# Shaping a nanobody against YhcF

The surface this nanobody covers on YhcF, a GntR-family transcriptional regulator from Actinomycetes, is formed mostly by two helices and the loop between them. It mixes hydrophobic side chains with charged ones and exposed backbone.

Target sequence: MFDDRSPIYRQIAEHIKADVLSEALKGDEQVMSTNQYAAFYRINPATAAKAFQQLVDEGVLYKKRGIGMFVSPDARDALRAGRREGFFTDVVDPMVNEAKAIGISLDDVIERIKGEM

Starting nanobody: QVQLQESGGGLVQAGGSLRLSCAASGRVTDDTALGWYRQAPGKEREFVATITWRGIANYADSVKGRFTISRDNAKNTVYLQMNSLKPEDTAVYYCAAKELKSLIQVPIKPEQMDYWGQGTQVTVSS

Computed backbone of the complex, before any changes:
Amino acid sequence: MFDDRSPIYRQIAEHIKADVLSEALKGDEQVMSTNQYAAFYRINPATAAKAFQQLVDEGVLYKKRGIGMFVSPDARDALRAGRREGFFTDVVDPMVNEAKAIGISLDDVIERIKGEM
Amino acid sequence: QVQLQESGGGLVQAGGSLRLSCAASGRVTDDTALGWYRQAPGKEREFVATITWRGIANYADSVKGRFTISRDNAKNTVYLQMNSLKPEDTAVYYCAAKELKSLIQVPIKPEQMDYWGQGTQVTVSS
Repeated sequence: MFDDRSPIYRQIAEHIKADVLSEALKGDEQVMSTNQYAAFYRINPATAAKAFQQLVDEGVLYKKRGIGMFVSPDARDALRAGRREGFFTDVVDPMVNEAKAIGISLDDVIERIKGEM
Repeated sequence: QVQLQESGGGLVQAGGSLRLSCAASGRVTDDTALGWYRQAPGKEREFVATITWRGIANYADSVKGRFTISRDNAKNTVYLQMNSLKPEDTAVYYCAAKELKSLIQVPIKPEQMDYWGQGTQVTVSS
């Protein structure tokens, strides 16, 4: 499911990165080709191609000529390092701001987090 | 839990055809990829073909153009149409299933599969 907050090709790339981070996709696993992805999700092939090219350029995916598209072996570690660096700025601070904006107490947020421990 | 039962194996002359079936039951969803693998005597189990719920198929190079995988989602059944059979195709053929954690996975290696059938013997005589 795509929203309208960002370009679709960026949302595709972020979904695949999330799968790599969670280990739903593991290093050296084969994934869909650009054409298979576009057909599967019924999206513009150029949009899928742009997303996959971005992932290749970032070292998240790699292509074996004549064989297919694969997850890079070091992609998860690199993504984890980048996500850890930005975690508070990109995830925590916006969550706190939203909680304040809609009247959720931070004490309640802390208790919810403790319940997940 | 997915249960798999193969049928359709047998003895066939080289150049002939067979159609294998695999009935899948239990928790079979659009996140369930189905496939066929085979094991010849003295060899490791090897990939033959897989198919996703939406019908995206992948084949081993050794069977491309001769074998066709298909699936009937209403019956939770996967088929392998094997044409132009060769003695080298002689093996026990196994149906397998993978619960996909990412919809873009293309599971190929036998160790990626979560569930296996009992296998059906295919023998191609020269």

All structures and outcomes here are computed rather than measured. Numbering is sequential along each chain, with no antibody scheme. At the start, the binder's CDR3 loop lies along the target's connecting loop, while CDR2 meets target Phe40. Each design mutates the best design so far.

## Lys101→Arg

Q: In CDR3, Lys101 rests against target Ala24. What does arginine do here?

A: Predicted affinity is about the same, so the starting design stays. Arginine keeps both the positive charge and the Ala24 contact.

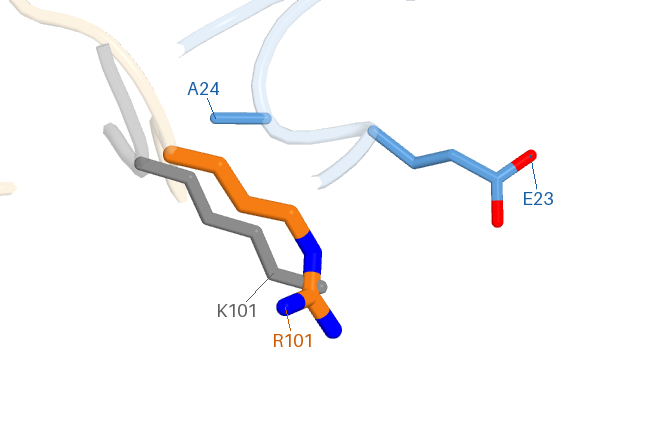
Lys101→Arg, with the old side chain gray, the new one orange, and target Glu23 and Ala24 blue. In every panel, a dashed line is a polar contact in that particular model; only those that persist from model to model count as bonds in the text.

## Val106→Trp

Q: CDR3's Val106 lies against target Gln30, Val31 and Met32, sharing a backbone hydrogen bond with Gln30. How does tryptophan fare?

A: It is predicted to impair binding. No reliable pose emerges, perhaps because the large ring keeps the two backbones apart.

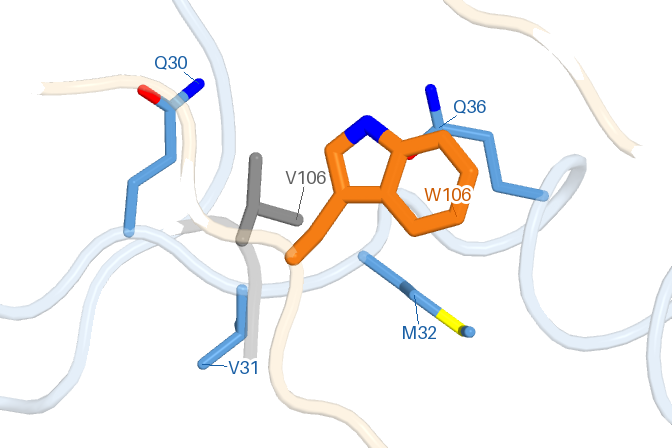
Val106→Trp beside target Gln30, Val31, Met32 and Gln36.

## Lys101→Arg/Ile108→Lys

Q: In CDR3, Lys101 touches target Ala24 and Ile108 grazes target Gln30. What if both change?

A: Predicted affinity is higher, and both mutations are kept. Lys108 settles against Gln30, while Arg101 retains Ala24 and nears the like-charged target Lys26. Binder Ser102 loses its packing against target Asp19. Since Arg101 alone made little difference, Lys108 probably contributes, alone or with it.

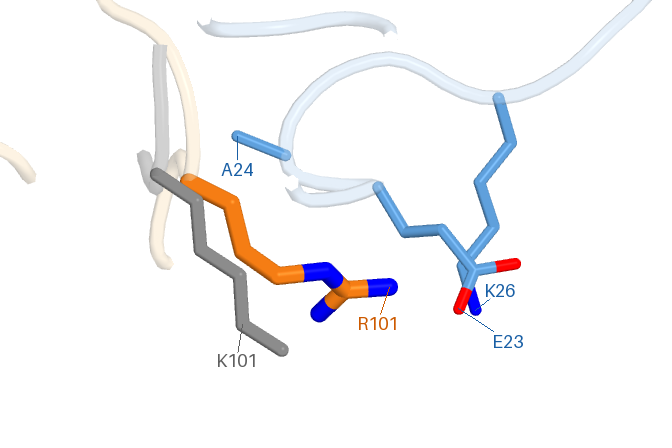
Lys101→Arg beside target Glu23, Ala24 and Lys26.

## Ala57→Gly

Q: Ala57 in CDR2 only brushes target Gln36. What follows from removing its methyl group?

A: The mutation is predicted to strengthen binding and is carried forward. Gly57 hardly reaches Gln36 either, so contacts do not explain the gain; backbone freedom might.

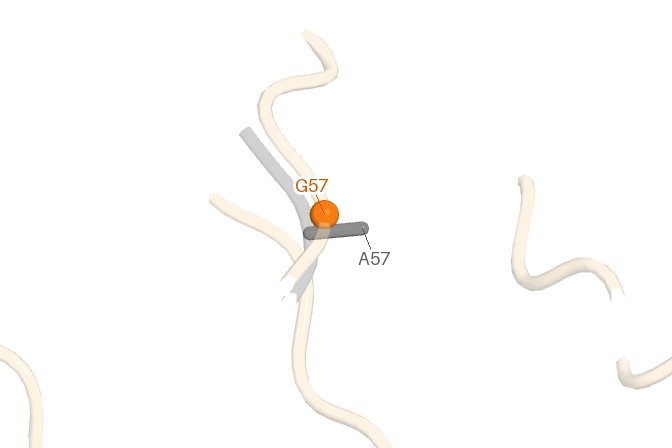
Ala57→Gly, with no target residue close enough to draw.

## Arg54→Trp/Ser102→Asn

Q: CDR2's Arg54 leans on target Phe40 and hydrogen-bonds to its backbone, near target Arg42. CDR3's Ser102 hydrogen-bonds to target Asp19 and touches Ala24 and Leu25. How do tryptophan and asparagine compare?

A: The design scores far below the best design so far, with no dependable pose. Either mutation could break a hydrogen bond.

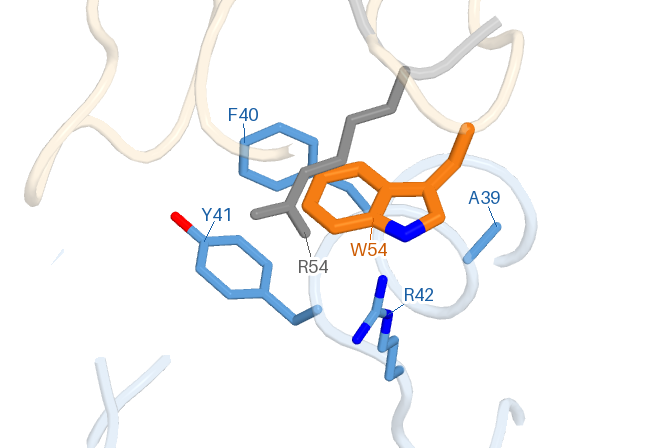
Arg54→Trp beside target Ala39, Phe40, Tyr41 and Arg42.

## Ile56→Leu/Ser102→Thr

Q: CDR2's Ile56 contacts target Gln36, Ala39 and Phe40, and Ser102 bonds to target Asp19. What do two conservative mutations do?

A: They are predicted to weaken binding greatly, and the pose becomes uncertain. Threonine keeps a hydroxyl, but its extra methyl may crowd the site.

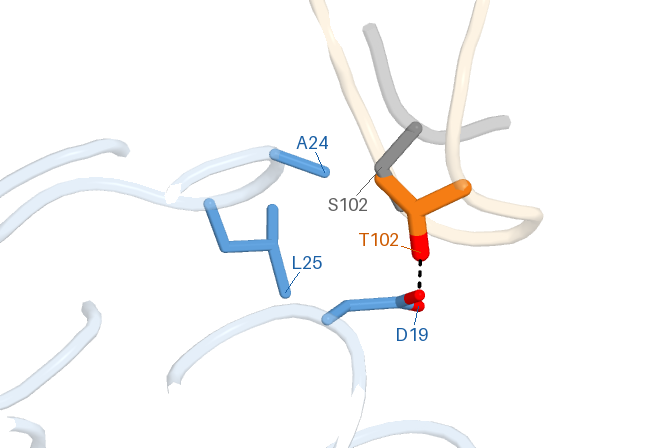
Ser102→Thr beside target Asp19, Ala24 and Leu25.

## Ile56→Leu

Q: What if only Ile56, lying on the target helix from Gln36 to Phe40, becomes leucine?

A: Predicted affinity is lower. Leucine touches target Met32 and Gln36 but leaves Ala39 and Phe40, suggesting that branching matters. The drop is smaller than with Thr102 included, so that mutation probably carries its own cost.

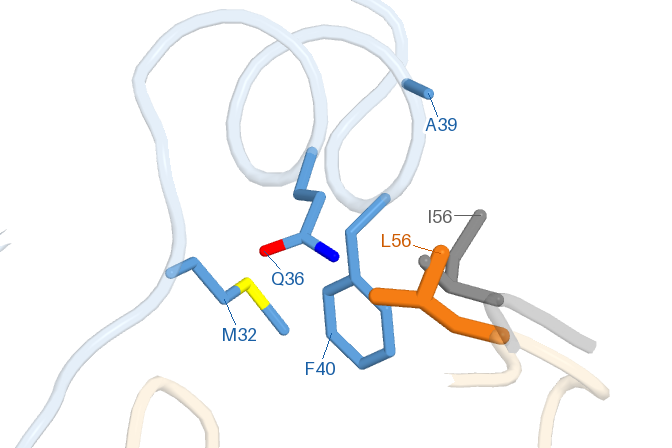
Ile56→Leu beside target Met32, Gln36, Ala39 and Phe40.

## Thr52→Gln/Arg54→Leu

Q: CDR2's Thr52 and Arg54 both contact target Phe40. How do glutamine and leucine serve?

A: The pair is expected to hurt badly. Gln52 leaves Phe40 and only skims target Met32. Leu54 still touches Phe40, but its nonpolar side chain cannot bond to the backbone. Either loss could matter.

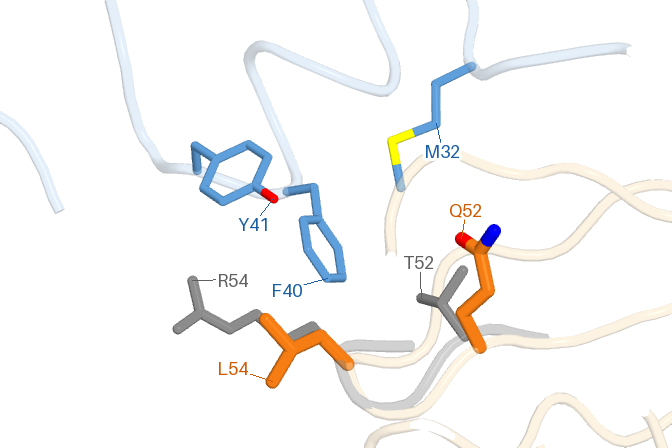
Thr52→Gln/Arg54→Leu beside target Met32, Phe40 and Tyr41.

## Arg101→Trp/Gln105→Leu

Q: Arg101 now hydrogen-bonds to the backbone of target Ala24, touches target Lys26 and forms a salt bridge with target Glu29. CDR3's Gln105 also bonds to Glu29. What if both become hydrophobic?

A: Predicted affinity is far lower, and the binder cannot be placed reliably. Removing both polar partners of Glu29 is a plausible cause.

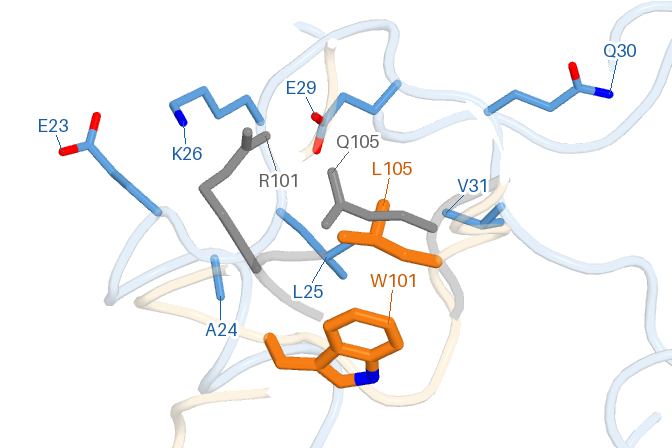
Arg101→Trp/Gln105→Leu beside target residues including Ala24, Leu25, Lys26 and Glu29.

## Ile56→Leu/Ser102→Ala

Q: Ile56 touches target Phe40, and Ser102 bonds to target Asp19. What happens when leucine is paired with alanine?

A: This is predicted to impair binding severely, leaving no clear pose. The drop exceeds that of Leu56 alone, probably because alanine has no hydroxyl for Asp19.

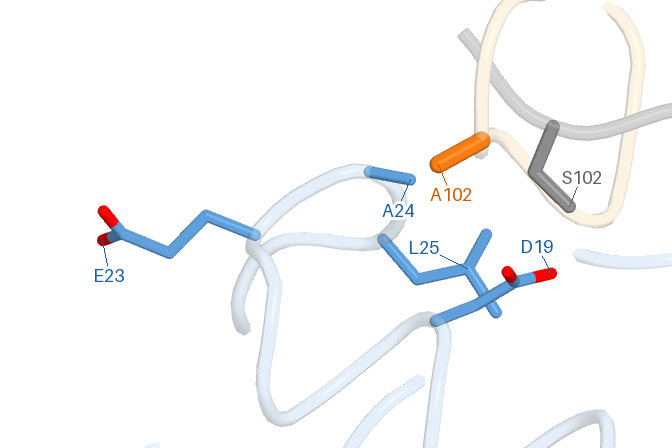
Ser102→Ala laid onto the earlier design's pose, beside target Asp19, Glu23, Ala24 and Leu25.

## Arg54→Met/Ile56→Arg

Q: Arg54 and Ile56 both meet target Phe40. What if methionine takes position 54 and arginine moves to 56?

A: The design scores far below the best design so far, and its placement is unresolved. Methionine cannot replace arginine's hydrogen bond, and Arg56 may fit poorly against the helix.

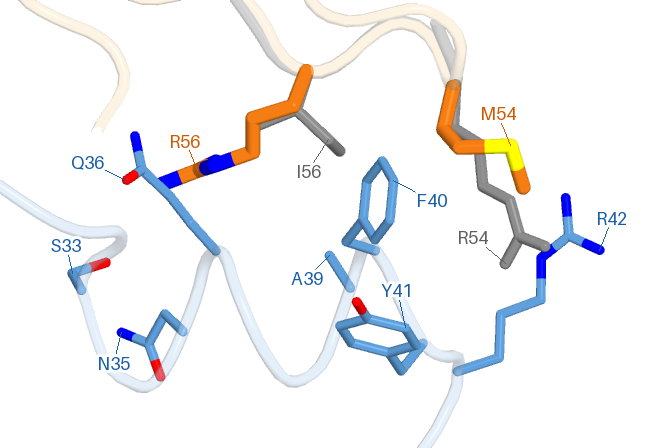
Arg54→Met/Ile56→Arg laid onto the earlier design's pose, with target residues including Gln36, Ala39, Phe40 and Arg42.

## Asp31→Arg/Thr52→Asn

Q: Asp31 in CDR1 has no lasting target contact, while Thr52 touches target Phe40. What do arginine and asparagine do?

A: Together they are predicted to improve binding, and both are kept. Asn52 still touches Phe40 and Arg31 finds no steady partner, so the contacts neither explain the gain nor assign the credit.

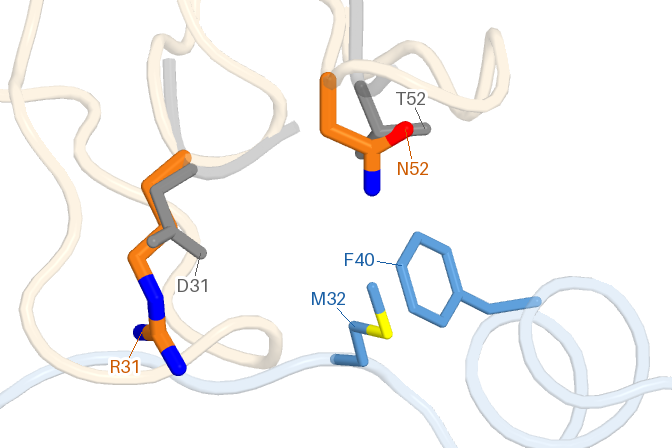
Asp31→Arg/Thr52→Asn, shown with target Met32 and Phe40.

## Ile56→Gln/Asn58→Leu

Q: In CDR2, Ile56 contacts target Gln36 and Phe40, and Asn58 hydrogen-bonds to Gln36. What if polar and nonpolar trade places?

A: Predicted affinity is much lower. The binder shifts, putting Gln56 on target Arg42, Leu58 on Phe40 and Leu103 on target Tyr41. Arg54 loses Phe40 and Arg101 loses its bond to target Ala24, which the new contacts apparently cannot offset.

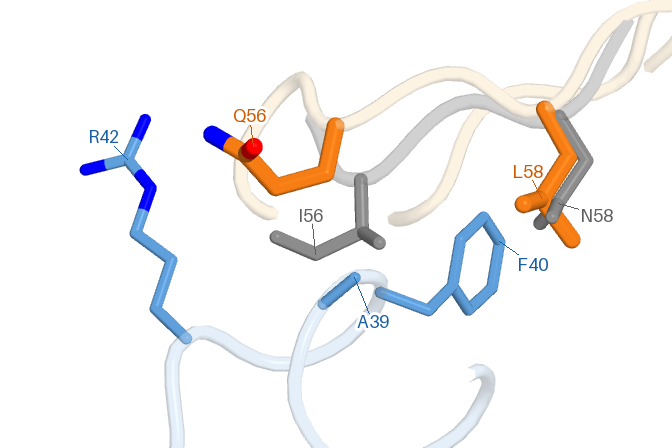
Ile56→Gln/Asn58→Leu, with the old binder laid onto the new pose, beside target Ala39, Phe40 and Arg42.

## Gly57→Asn/Arg101→Tyr

Q: Gly57 scarcely meets target Gln36, whereas Arg101 engages target Ala24, Lys26 and Glu29. How do asparagine and tyrosine fare?

A: They are predicted to weaken binding sharply, with no trustworthy pose. Tyrosine cannot form the salt bridge, and asparagine may constrain CDR2, but their effects are not separated.

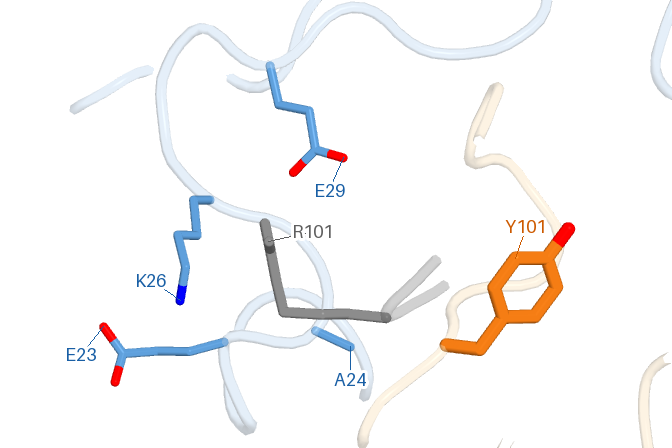
Arg101→Tyr beside target Glu23, Ala24, Lys26 and Glu29.

## Asn58→Ser

Q: Asn58 hydrogen-bonds to target Gln36. What does the shorter serine do?

A: Predicted binding is essentially unchanged, so Asn58 stays. Serine also bonds to Gln36, suggesting that either small polar residue serves.

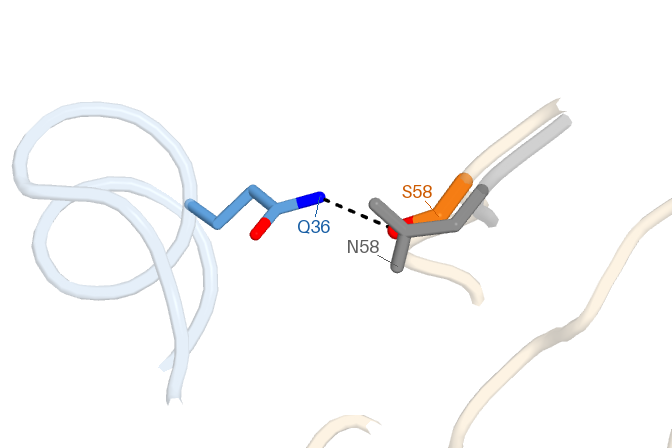
Asn58→Ser beside target Gln36.

## Ala33→Ile/Arg101→Lys

Q: CDR1's Ala33 makes no consistent target contact, while Arg101 bonds to target Ala24 and Glu29. What comes of isoleucine and lysine?

A: The pair is expected to hurt greatly. The pose shifts: Lys101 touches only Ala24, Arg54 leaves target Phe40, and Ile33 still lacks a target partner. Lysine and arginine scored alike earlier, so bulk at 33 may be disturbing the loops, though it is not tested alone.

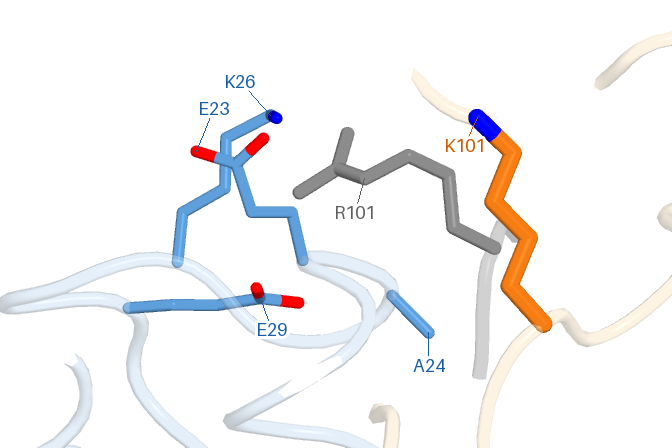
Arg101→Lys beside target Glu23, Ala24, Lys26 and Glu29.

## Asn58→Phe/Arg101→Glu

Q: Asn58 bonds to target Gln36, and Arg101 sits near both target Lys26 and Glu29. What do an aromatic ring and a reversed charge do?

A: The design scores below the best design so far. Phe58 touches Gln36 without a hydrogen bond. Glu101 forms a salt bridge with Lys26 but gives up the bonds to target Glu29 and Ala24. These losses seem to outweigh new hydrogen bonds from binder Gln105 and Lys108.

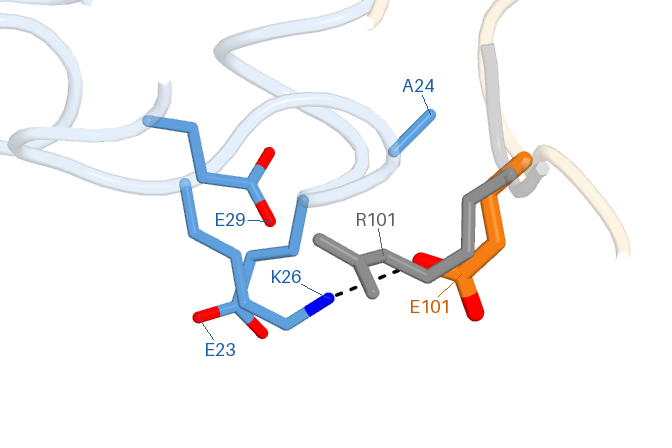
Arg101→Glu beside target Glu23, Ala24, Lys26 and Glu29.

## What this target wants from a binder

The overall best design carries Asp31→Arg/Thr52→Asn/Ala57→Gly/Lys101→Arg/Ile108→Lys. It scores far above the start, and its interface is predicted with confidence.

Final sequence: QVQLQESGGGLVQAGGSLRLSCAASGRVTDRTALGWYRQAPGKEREFVATINWRGIGNYADSVKGRFTISRDNAKNTVYLQMNSLKPEDTAVYYCAAKELRSLIQVPKKPEQMDYWGQGTQVTVSS

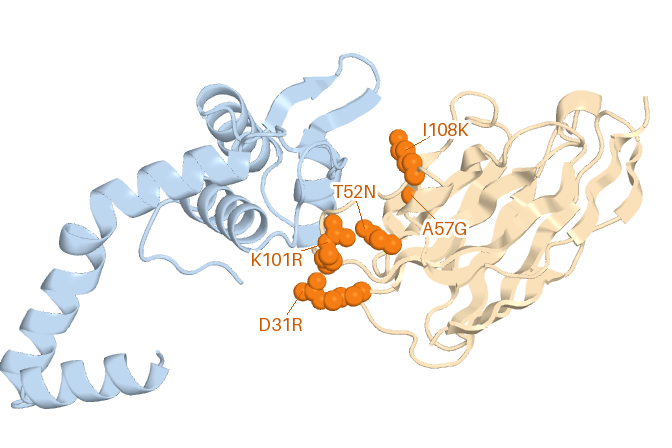
The final complex, with the target pale blue, the binder pale orange and side chains that differ from the start as orange spheres.

In the modelled complex, CDR3's hydrophobic Ile104 and Val106 form backbone hydrogen bonds with target Met32 and Gln30. Ile104 also nestles among target Ile16, Leu25, Val31 and Tyr37, and Leu103 meets target Phe40, though neither is varied here. Around this core, the predictions favor serine at 102 for target Asp19, Arg101 and Gln105 as polar partners for target Glu29, and Lys108 against Gln30.

In CDR2, they favor surrounding target Phe40 with a compact polar residue at 52, arginine at 54 and isoleucine at 56, followed by glycine at 57 and asparagine or serine at 58 for target Gln36.

They disfavor tryptophan at 106, leucine at 56 and replacing Ser102. Paired mutations also caution, less directly, against hydrophobic residues at 54, 101 and 105, and bulk at 33.